Changes to a nanobody against a Desulfuromonas Ner protein

The target was the Ner winged helix-turn-helix DNA-binding domain-containing protein from Desulfuromonas.

Target sequence: MAEQEVTPQTPLEIKIALMRKNCLQADIARTCEVSRSHVNRVIQGNVVSDRVQRQIASEIGYPVEEVFPDRYPASGPGPRVQPVEHRAAS

Starting nanobody: QVQLQESGGGLVQAGGSLRLSCKASGILVRDVSMTWYRQAPGKERELVALINRSGRILTVDSVKGRFTISRDNVQNTVYLEMNNLKPEDTAVYYCNAYDERLGLDYWGQGTQVTVSS

Predicted structure:
Amino acid sequence: MAEQEVTPQTPLEIKIALMRKNCLQADIARTCEVSRSHVNRVIQGNVVSDRVQRQIASEIGYPVEEVFPDRYPASGPGPRVQPVEHRAAS
Amino acid sequence: QVQLQESGGGLVQAGGSLRLSCKASGILVRDVSMTWYRQAPGKERELVALINRSGRILTVDSVKGRFTISRDNVQNTVYLEMNNLKPEDTAVYYCNAYDERLGLDYWGQGTQVTVSS
């Protein structure tokens, strides 16, 4: 049984979580076919990238909506509106 | 049984140096992520430096250039070399081991570092 952990959300928390999983930002960059500086800017919250944010969340083992709550709809009890449609440009 | 034992803390004047040690047993430091945290009175515990099993290092900005994490796989020990110490570095320093295979954290008891003006 895992103890309840604080979901990484700040840039430092995300970097620590990646390091603890032995995952380099360069590994994220390679998988997502972007530069390492692009991955860093996404971690810092300066750039939004669905592909990179989902890959980060996957590597550190948390739902993407918990790691990047500003970008993704809350998955709380009953949404106030119908489910959000995915972006056409993904 | 995993155990982490910190040592090397003490009282030092500002500008001085200390070297903390974290001796591990029951795990190999080369196989896990090793981290130094610190906690000052009335503050939350904060990461100071991390070395993962691939040898990559993360050091927080407030101590970058002054503190160096390293590990000795033969002695199964992780170190924190602290130079140019400042009173704001005063805290209990904790060693943490994270085994990603098990998803488990292990903690030492902590060692006190006190930096006087």
């Amino acid at each position: 049984m895992a103890e309840q952990e604080v979901t990484p959300q700040t840039p430092l928390e995300i970097k620590i979580a990646l390091m603890r999983k032995n995952c380099l930002q360069a590994d994220i960059a390679r998988t997502c076919e972007v530069s390492r500086s692009h991955v860093n800017r996404v971690i810092q919250g300066n750039v939004v990238s669905d592909r990179v944010q989902r890959q980060i969340a996957s590597e550190i083992g948390y739902p993407v909506e918990e790691v990047f709550p500003d970008r993704y709809p809350a998955s709380g009890p009953g949404p106030r509106v119908q489910p959000v449609e995915h972006r056409a440009a993904s | 049984q995993v155990q982490l034992q910190e040592s090397g803390g003490g009282l030092v004047q500002a500008g001085g140096s200390l070297r903390l040690s974290c001796k591990a047993s029951g795990i190999l430091v080369r196989d896990v992520s090793m981290t130094w945290y610190r906690q000052a009175p009335g503050k939350e515990r904060e990461l100071v430096a991390l070395i993962n099993r691939s040898g990559r290092i993360l050091t927080v900005d407030s101590v970058k250039g002054r503190f160096t994490i390293s590990r000795d796989n033969v002695q199964n020990t992780v170190y924190l070399e602290m130079n140019n110490l400042k009173p704001e570095d005063t805290a209990v320093y904790y060693c943490n081991a994270y085994d990603e295979r098990l998803g488990l954290d292990y903690w030492g008891q902590g060692t006190q570092v006190t930096v006087s003006s």

All structures and binding outcomes described here were computed, not measured.

The first variant changed the binder by p.Leu50Ile + p.Leu58Ile + p.Asn96Leu. In CDR2, Leu50 had rested on target Met19, and Leu58 on target Leu12, Lys15 and Met19, while Asn96 in CDR3 had grazed target Arg20. Predicted binding was far weaker, and the starting design remained the incumbent. The model could not place the variant reliably. Isoleucine branches closer to the backbone than leucine and may have fitted the target helix poorly, though no change was isolated.

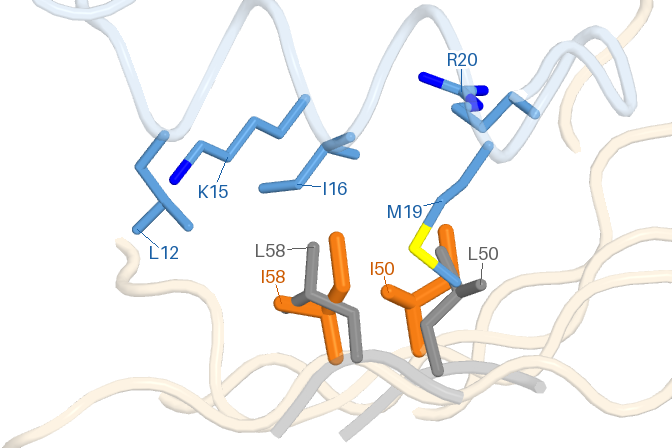
Binder p.Leu58Ile + p.Leu50Ile, old side chains gray and new ones orange, with target Leu12, Lys15 and Met19 in blue. These views use one predicted model apiece and draw its polar contacts as dashes; the discussion ignores those that don't recur across predictions.

Next came p.Asp31Ser + p.Arg56Glu + p.Leu104Val. Arg56 in CDR2 had lain against target Met19 and Leu24; Asp31 in CDR1 and Leu104 in CDR3 had no lasting contacts. The variant ranked higher and became the incumbent. Glu56 touched only target Leu24, and the other new residues stayed clear. Binder Ser54 gained a backbone hydrogen bond to target Asn22, while binder Asn52 lost its packing against target Met19. Removing a positive charge may have suited this basic region of the target.

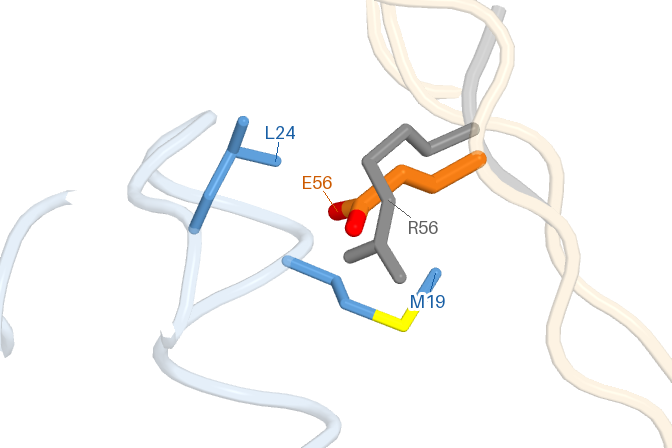
Binder p.Arg56Glu with target Met19 and Leu24.

In p.Ser33Glu + p.Arg53Gln + p.Tyr98Ile, each CDR was altered. Ser33 had brushed target Arg20, Tyr98 had leaned on it, and Arg53 had met target Asn22. By the model, this variant was far less likely to bind. No dependable pose emerged. Losing the aromatic face against the arginine was one possible cause.

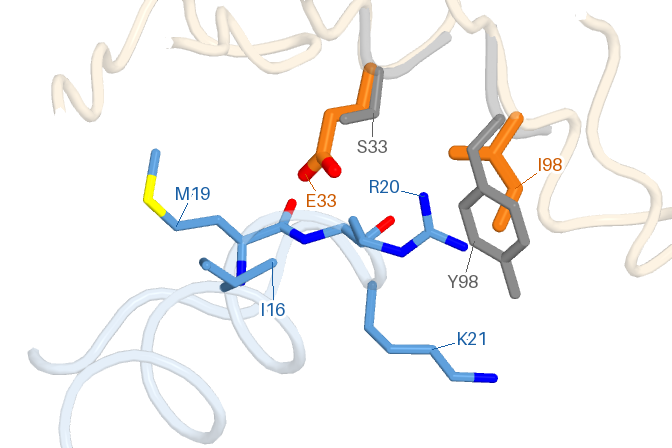
Binder p.Ser33Glu + p.Tyr98Ile, overlaid on the earlier pose, with target Met19, Arg20 and Lys21.

The changes p.Arg53Gln + p.Leu58Ile + p.Asp105Phe replaced a contact with target Asn22, a leucine on the target helix, and the CDR3 salt bridge to target Arg20. The variant ranked far below the incumbent. Its position on the target was uncertain, but phenylalanine cannot form a salt bridge, and the shape of isoleucine at binder position 58 was again suspect.

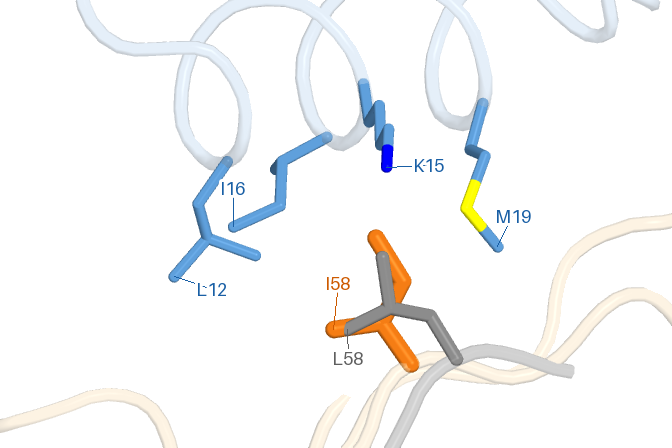
Binder p.Leu58Ile with target Leu12, Lys15, Ile16 and Met19.

Three aspartates entered CDR2 with p.Leu50Asp + p.Asn52Asp + p.Glu56Asp. Leu50 had covered target Met19, Asn52 had hydrogen-bonded to that residue's backbone, and Glu56 had touched target Leu24. Predicted binding was much weaker. The binder adopted a different pose, with Asp50 against target Ser35 and hydrogen-bonded to target Ser37, and the other two aspartates unengaged. Losing both a hydrophobic partner and a hydrogen-bond donor for target Met19 probably undermined the original site.

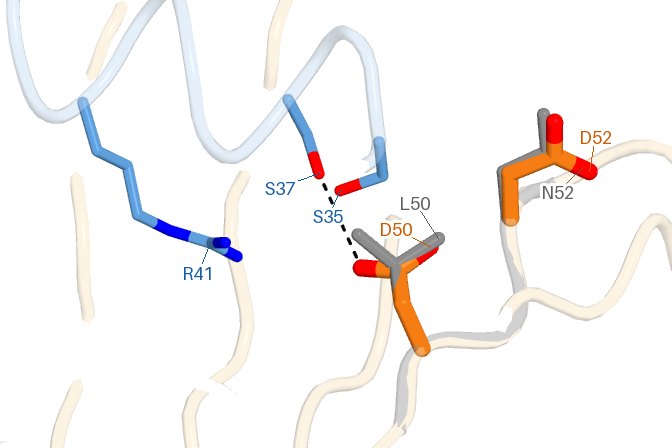
Binder p.Leu50Asp + p.Asn52Asp, the old binder overlaid on the variant's pose, with target Ser35, Ser37 and Arg41.

The variant p.Ser33Lys + p.Tyr98His + p.Asp105Asn altered the surroundings of target Arg20, which Ser33 had skimmed, Tyr98 had pressed against and Asp105 had paired with by charge. It ranked far lower and gave no trustworthy complex. Adding a positive charge and removing a negative one likely made this patch less welcoming to arginine.

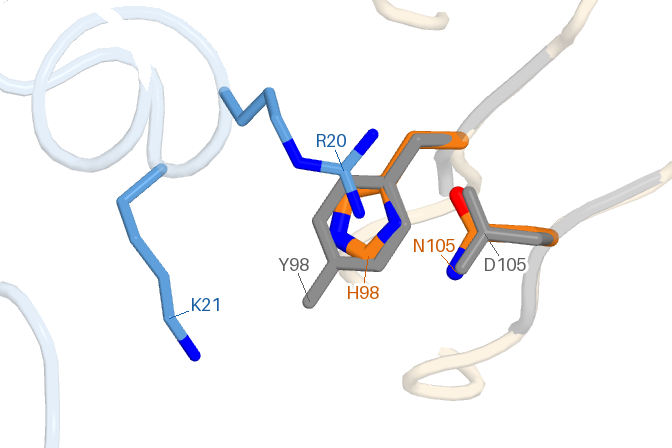
Binder p.Asp105Asn + p.Tyr98His, overlaid on the earlier pose, with target Arg20 and Lys21.

Before p.Ser54Lys + p.Glu56Ala + p.Asp105Ala, Ser54 had hydrogen-bonded to target Asn22, Glu56 had met target Leu24, and Asp105 had held target Arg20. The variant was less likely to bind, by the model. Lys54 lay against target Asn22 and bonded to its backbone, Ala56 touched target Met19, and Ala105 only grazed target Met1 and Glu3. Binder Tyr37 and the Arg53 backbone gained hydrogen bonds to target Arg20 and Asn22, respectively, and binder Asn52 regained its packing against target Met19. These gains apparently did not offset the lost salt bridge or the more positive charge.

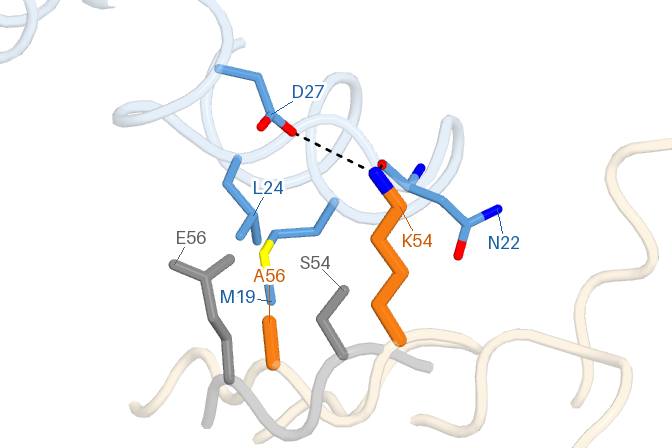
Binder p.Ser54Lys + p.Glu56Ala with target Met19, Asn22 and Leu24.

The following variant carried p.Arg53Pro + p.Glu100Ser + p.Leu102Ile. Arg53 had contacted target Asn22; in CDR3, Glu100 had skimmed target Arg20, Lys21 and Asn22, and Leu102 had no stable partner. Predicted binding was stronger, making this the incumbent. Pro53 still met target Asn22, Ser100 settled against target Lys21, and binder Ser33 gained hydrogen bonds to the backbone of target Met19 and Arg20. A stiffer CDR2 or a smaller residue at position 100 may have allowed a closer fit.

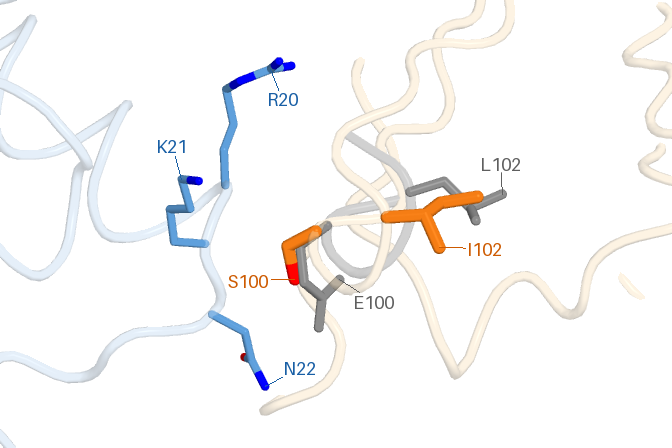
Binder p.Glu100Ser + p.Leu102Ile with target Arg20, Lys21 and Asn22.

Then came p.Leu50Arg + p.Leu58Met + p.Ser100Asn. Leu50 had rested on target Met19 and Arg20, Leu58 on target Lys15, Ile16 and Met19, and Ser100 on target Lys21. The model ranked the variant far lower and could not settle on a pose. Arginine at position 50 plausibly put charge into a hydrophobic contact, close to a target arginine.

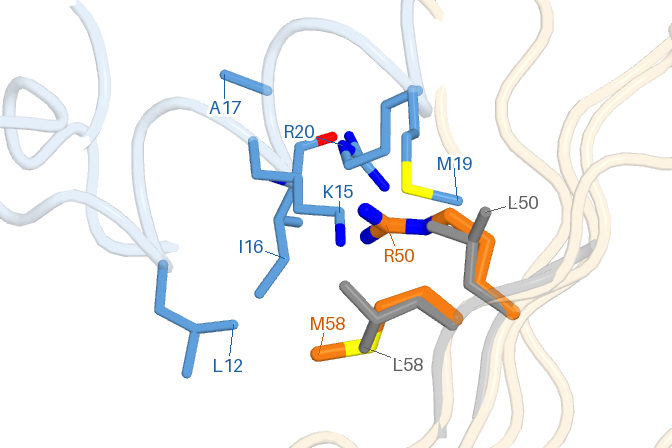
Binder p.Leu50Arg + p.Leu58Met, overlaid on the earlier pose, with target Ile16, Met19 and Arg20.

The changes p.Pro53Ile + p.Glu56Arg + p.Ile57Thr all fell in CDR2. Pro53 had touched target Asn22, Glu56 had met target Met19 and Leu24, and Ile57 had brushed that methionine. Predicted binding was weaker. Ile53 and Thr57 kept similar contacts, while Arg56 touched target Leu24 and came near target Arg36. Binder Ser33 and Asn52 lost their hydrogen bonds to the target backbone. Repulsion between the arginines may have contributed, consistent with the earlier gain that included the reverse change.

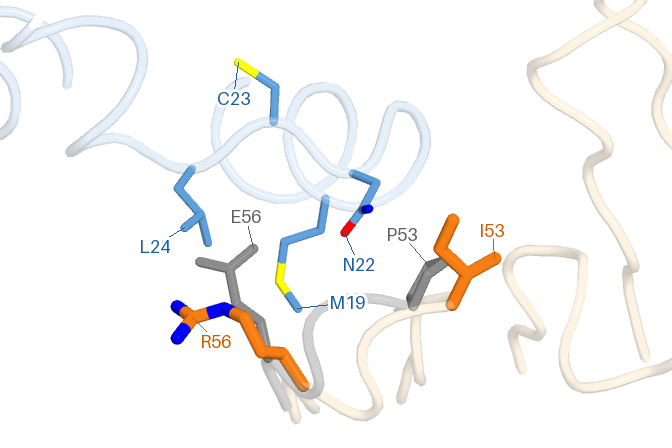
Binder p.Glu56Arg + p.Pro53Ile with target Met19, Asn22 and Leu24.

With p.Leu50Asn + p.Pro53Tyr + p.Leu58Asp, both leucines around target Met19 were replaced, along with the proline against target Asn22. The model found binding much less likely and offered no reliable arrangement. Short polar side chains were presumably poor substitutes on the helix's nonpolar face.

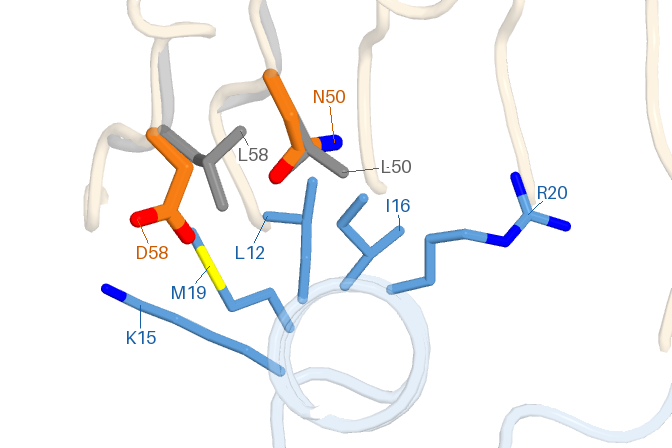
Binder p.Leu58Asp + p.Leu50Asn, overlaid on the earlier pose, with target Lys15, Ile16 and Met19.

The same leucines on the target helix changed in p.Leu50Gly + p.Ser54Ile + p.Leu58Asp, together with the serine bonded to target Asn22. This variant ranked far lower, with no credible placement. The likely costs were lost hydrophobic packing and the missing serine hydroxyl.

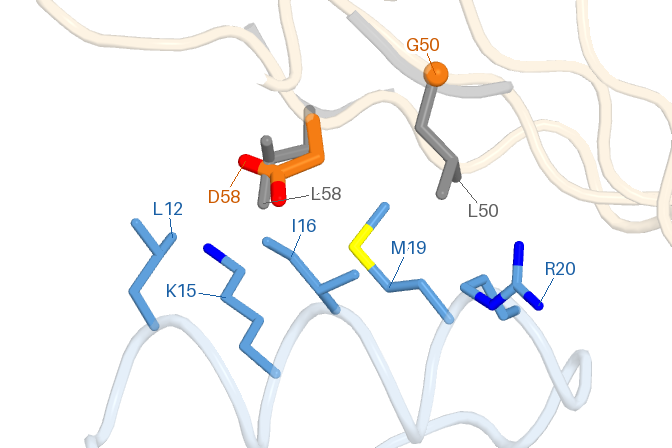
Binder p.Leu58Asp + p.Leu50Gly, overlaid on the earlier pose, with target Lys15, Ile16 and Met19.

Another variant combined p.Ser33Glu + p.Pro53Ser + p.Asp105Gln. Ser33 had bonded to the target backbone at Met19 and Arg20, Pro53 had met target Asn22, and Asp105 had paired with target Arg20. Predicted binding was far weaker, and the contacts could not be read with confidence. Glutamate may have been too large for position 33 despite its complementary charge, and neutral glutamine could not keep the salt bridge.

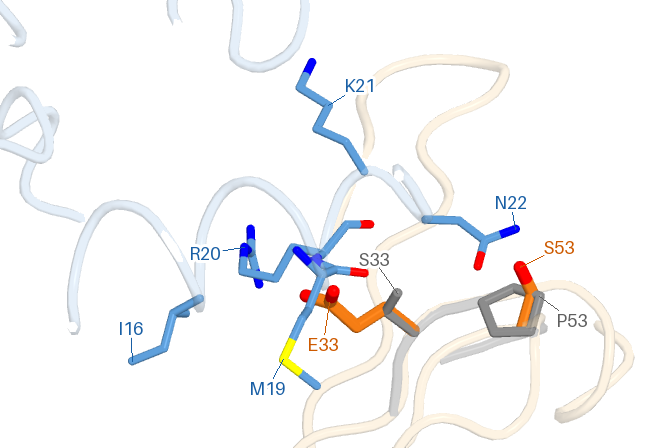
Binder p.Ser33Glu + p.Pro53Ser, overlaid on the earlier pose, with target Met19, Arg20 and Asn22.

In p.Asn52Asp + p.Ser54Pro + p.Tyr98Glu, the outgoing residues had supplied hydrogen bonds to target Met19 and Asn22 and a ring against target Arg20. The variant ranked far beneath the incumbent, and its pose was unresolved. Lost hydrogen bonds probably contributed, since aspartate lacks asparagine's side-chain donor and proline has neither a hydroxyl nor a backbone NH.

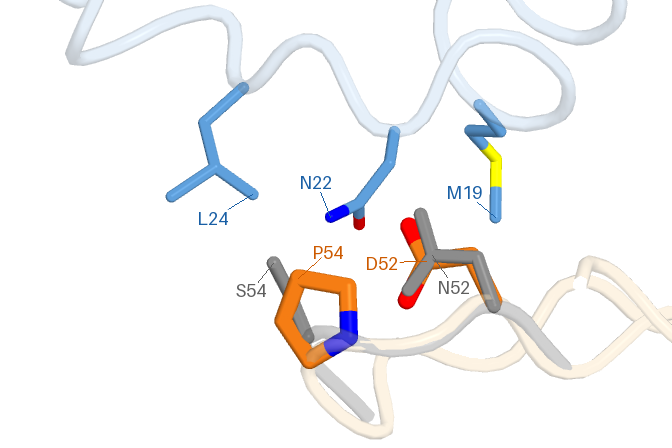
Binder p.Asn52Asp + p.Ser54Pro, overlaid on the earlier pose, with target Met19, Asn22 and Leu24.

The next changes were p.Ser33Ala + p.Ser100Ala + p.Gly103Asp. Ser33 had sat against target Arg20 and bonded to the nearby backbone, Ser100 had touched target Lys21, and Gly103 in CDR3 had no persistent contact. More likely to bind by the model, this variant became the incumbent. Both alanines preserved the packing, Asp103 grazed target Lys21, and binder Tyr98 gained a hydrogen bond to that lysine. Small size thus seemed to matter more than a hydroxyl at positions 33 and 100, and the added negative charge may have helped.

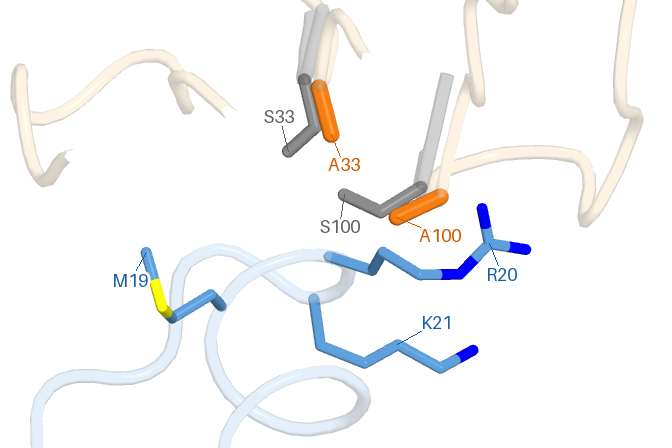
Binder p.Ser33Ala + p.Ser100Ala with target Met19, Arg20 and Lys21.

The variant p.Pro53Leu + p.Ile57Leu + p.Asp103Asn replaced the proline against target Asn22 and residues that lightly touched target Met19 and Lys21. It ranked lower. The contacts were essentially unchanged and did not explain the result, though lost loop rigidity or negative charge might.

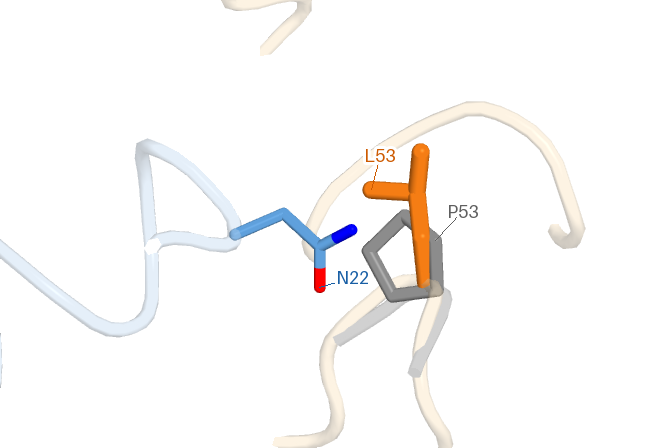
Binder p.Pro53Leu with target Asn22.

The best design overall carried p.Asp31Ser + p.Ser33Ala + p.Arg53Pro + p.Arg56Glu + p.Glu100Ala + p.Leu102Ile + p.Gly103Asp + p.Leu104Val. It ranked far higher than the start, and its interface was predicted with moderate confidence.

Final nanobody: QVQLQESGGGLVQAGGSLRLSCKASGILVRSVAMTWYRQAPGKERELVALINPSGEILTVDSVKGRFTISRDNVQNTVYLEMNNLKPEDTAVYYCNAYDARIDVDYWGQGTQVTVSS

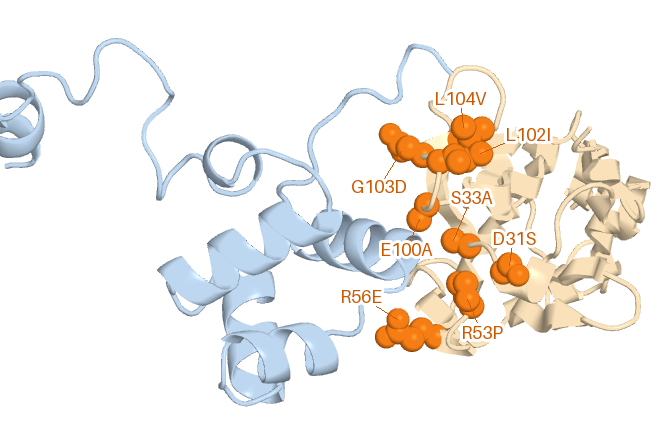
The final complex, target pale blue and binder pale orange, with side chains that differ from the start as orange spheres.

Because changes always came in groups, preferences at single positions remained inferences. The predictions favored binder leucines at 50 and 58 around target Met19, alongside the unvaried framework Leu47 on target Ile16. They favored binder Asn52 and Ser54 for hydrogen bonds to the target's Met19 backbone and Asn22, with proline between them. Around target Arg20 and Lys21, they preferred the binder's aromatic Tyr98, acidic Asp105 and small residues at 33 and 100. Glutamate at binder position 56, and perhaps aspartate at 103, suited the basic surface. By the same predictions, the changes to avoid were replacing Leu50 or Leu58, even with isoleucine, putting long charged side chains at 33, adding positive charge, and giving up the CDR2 hydrogen bonds, the tyrosine or the salt bridge.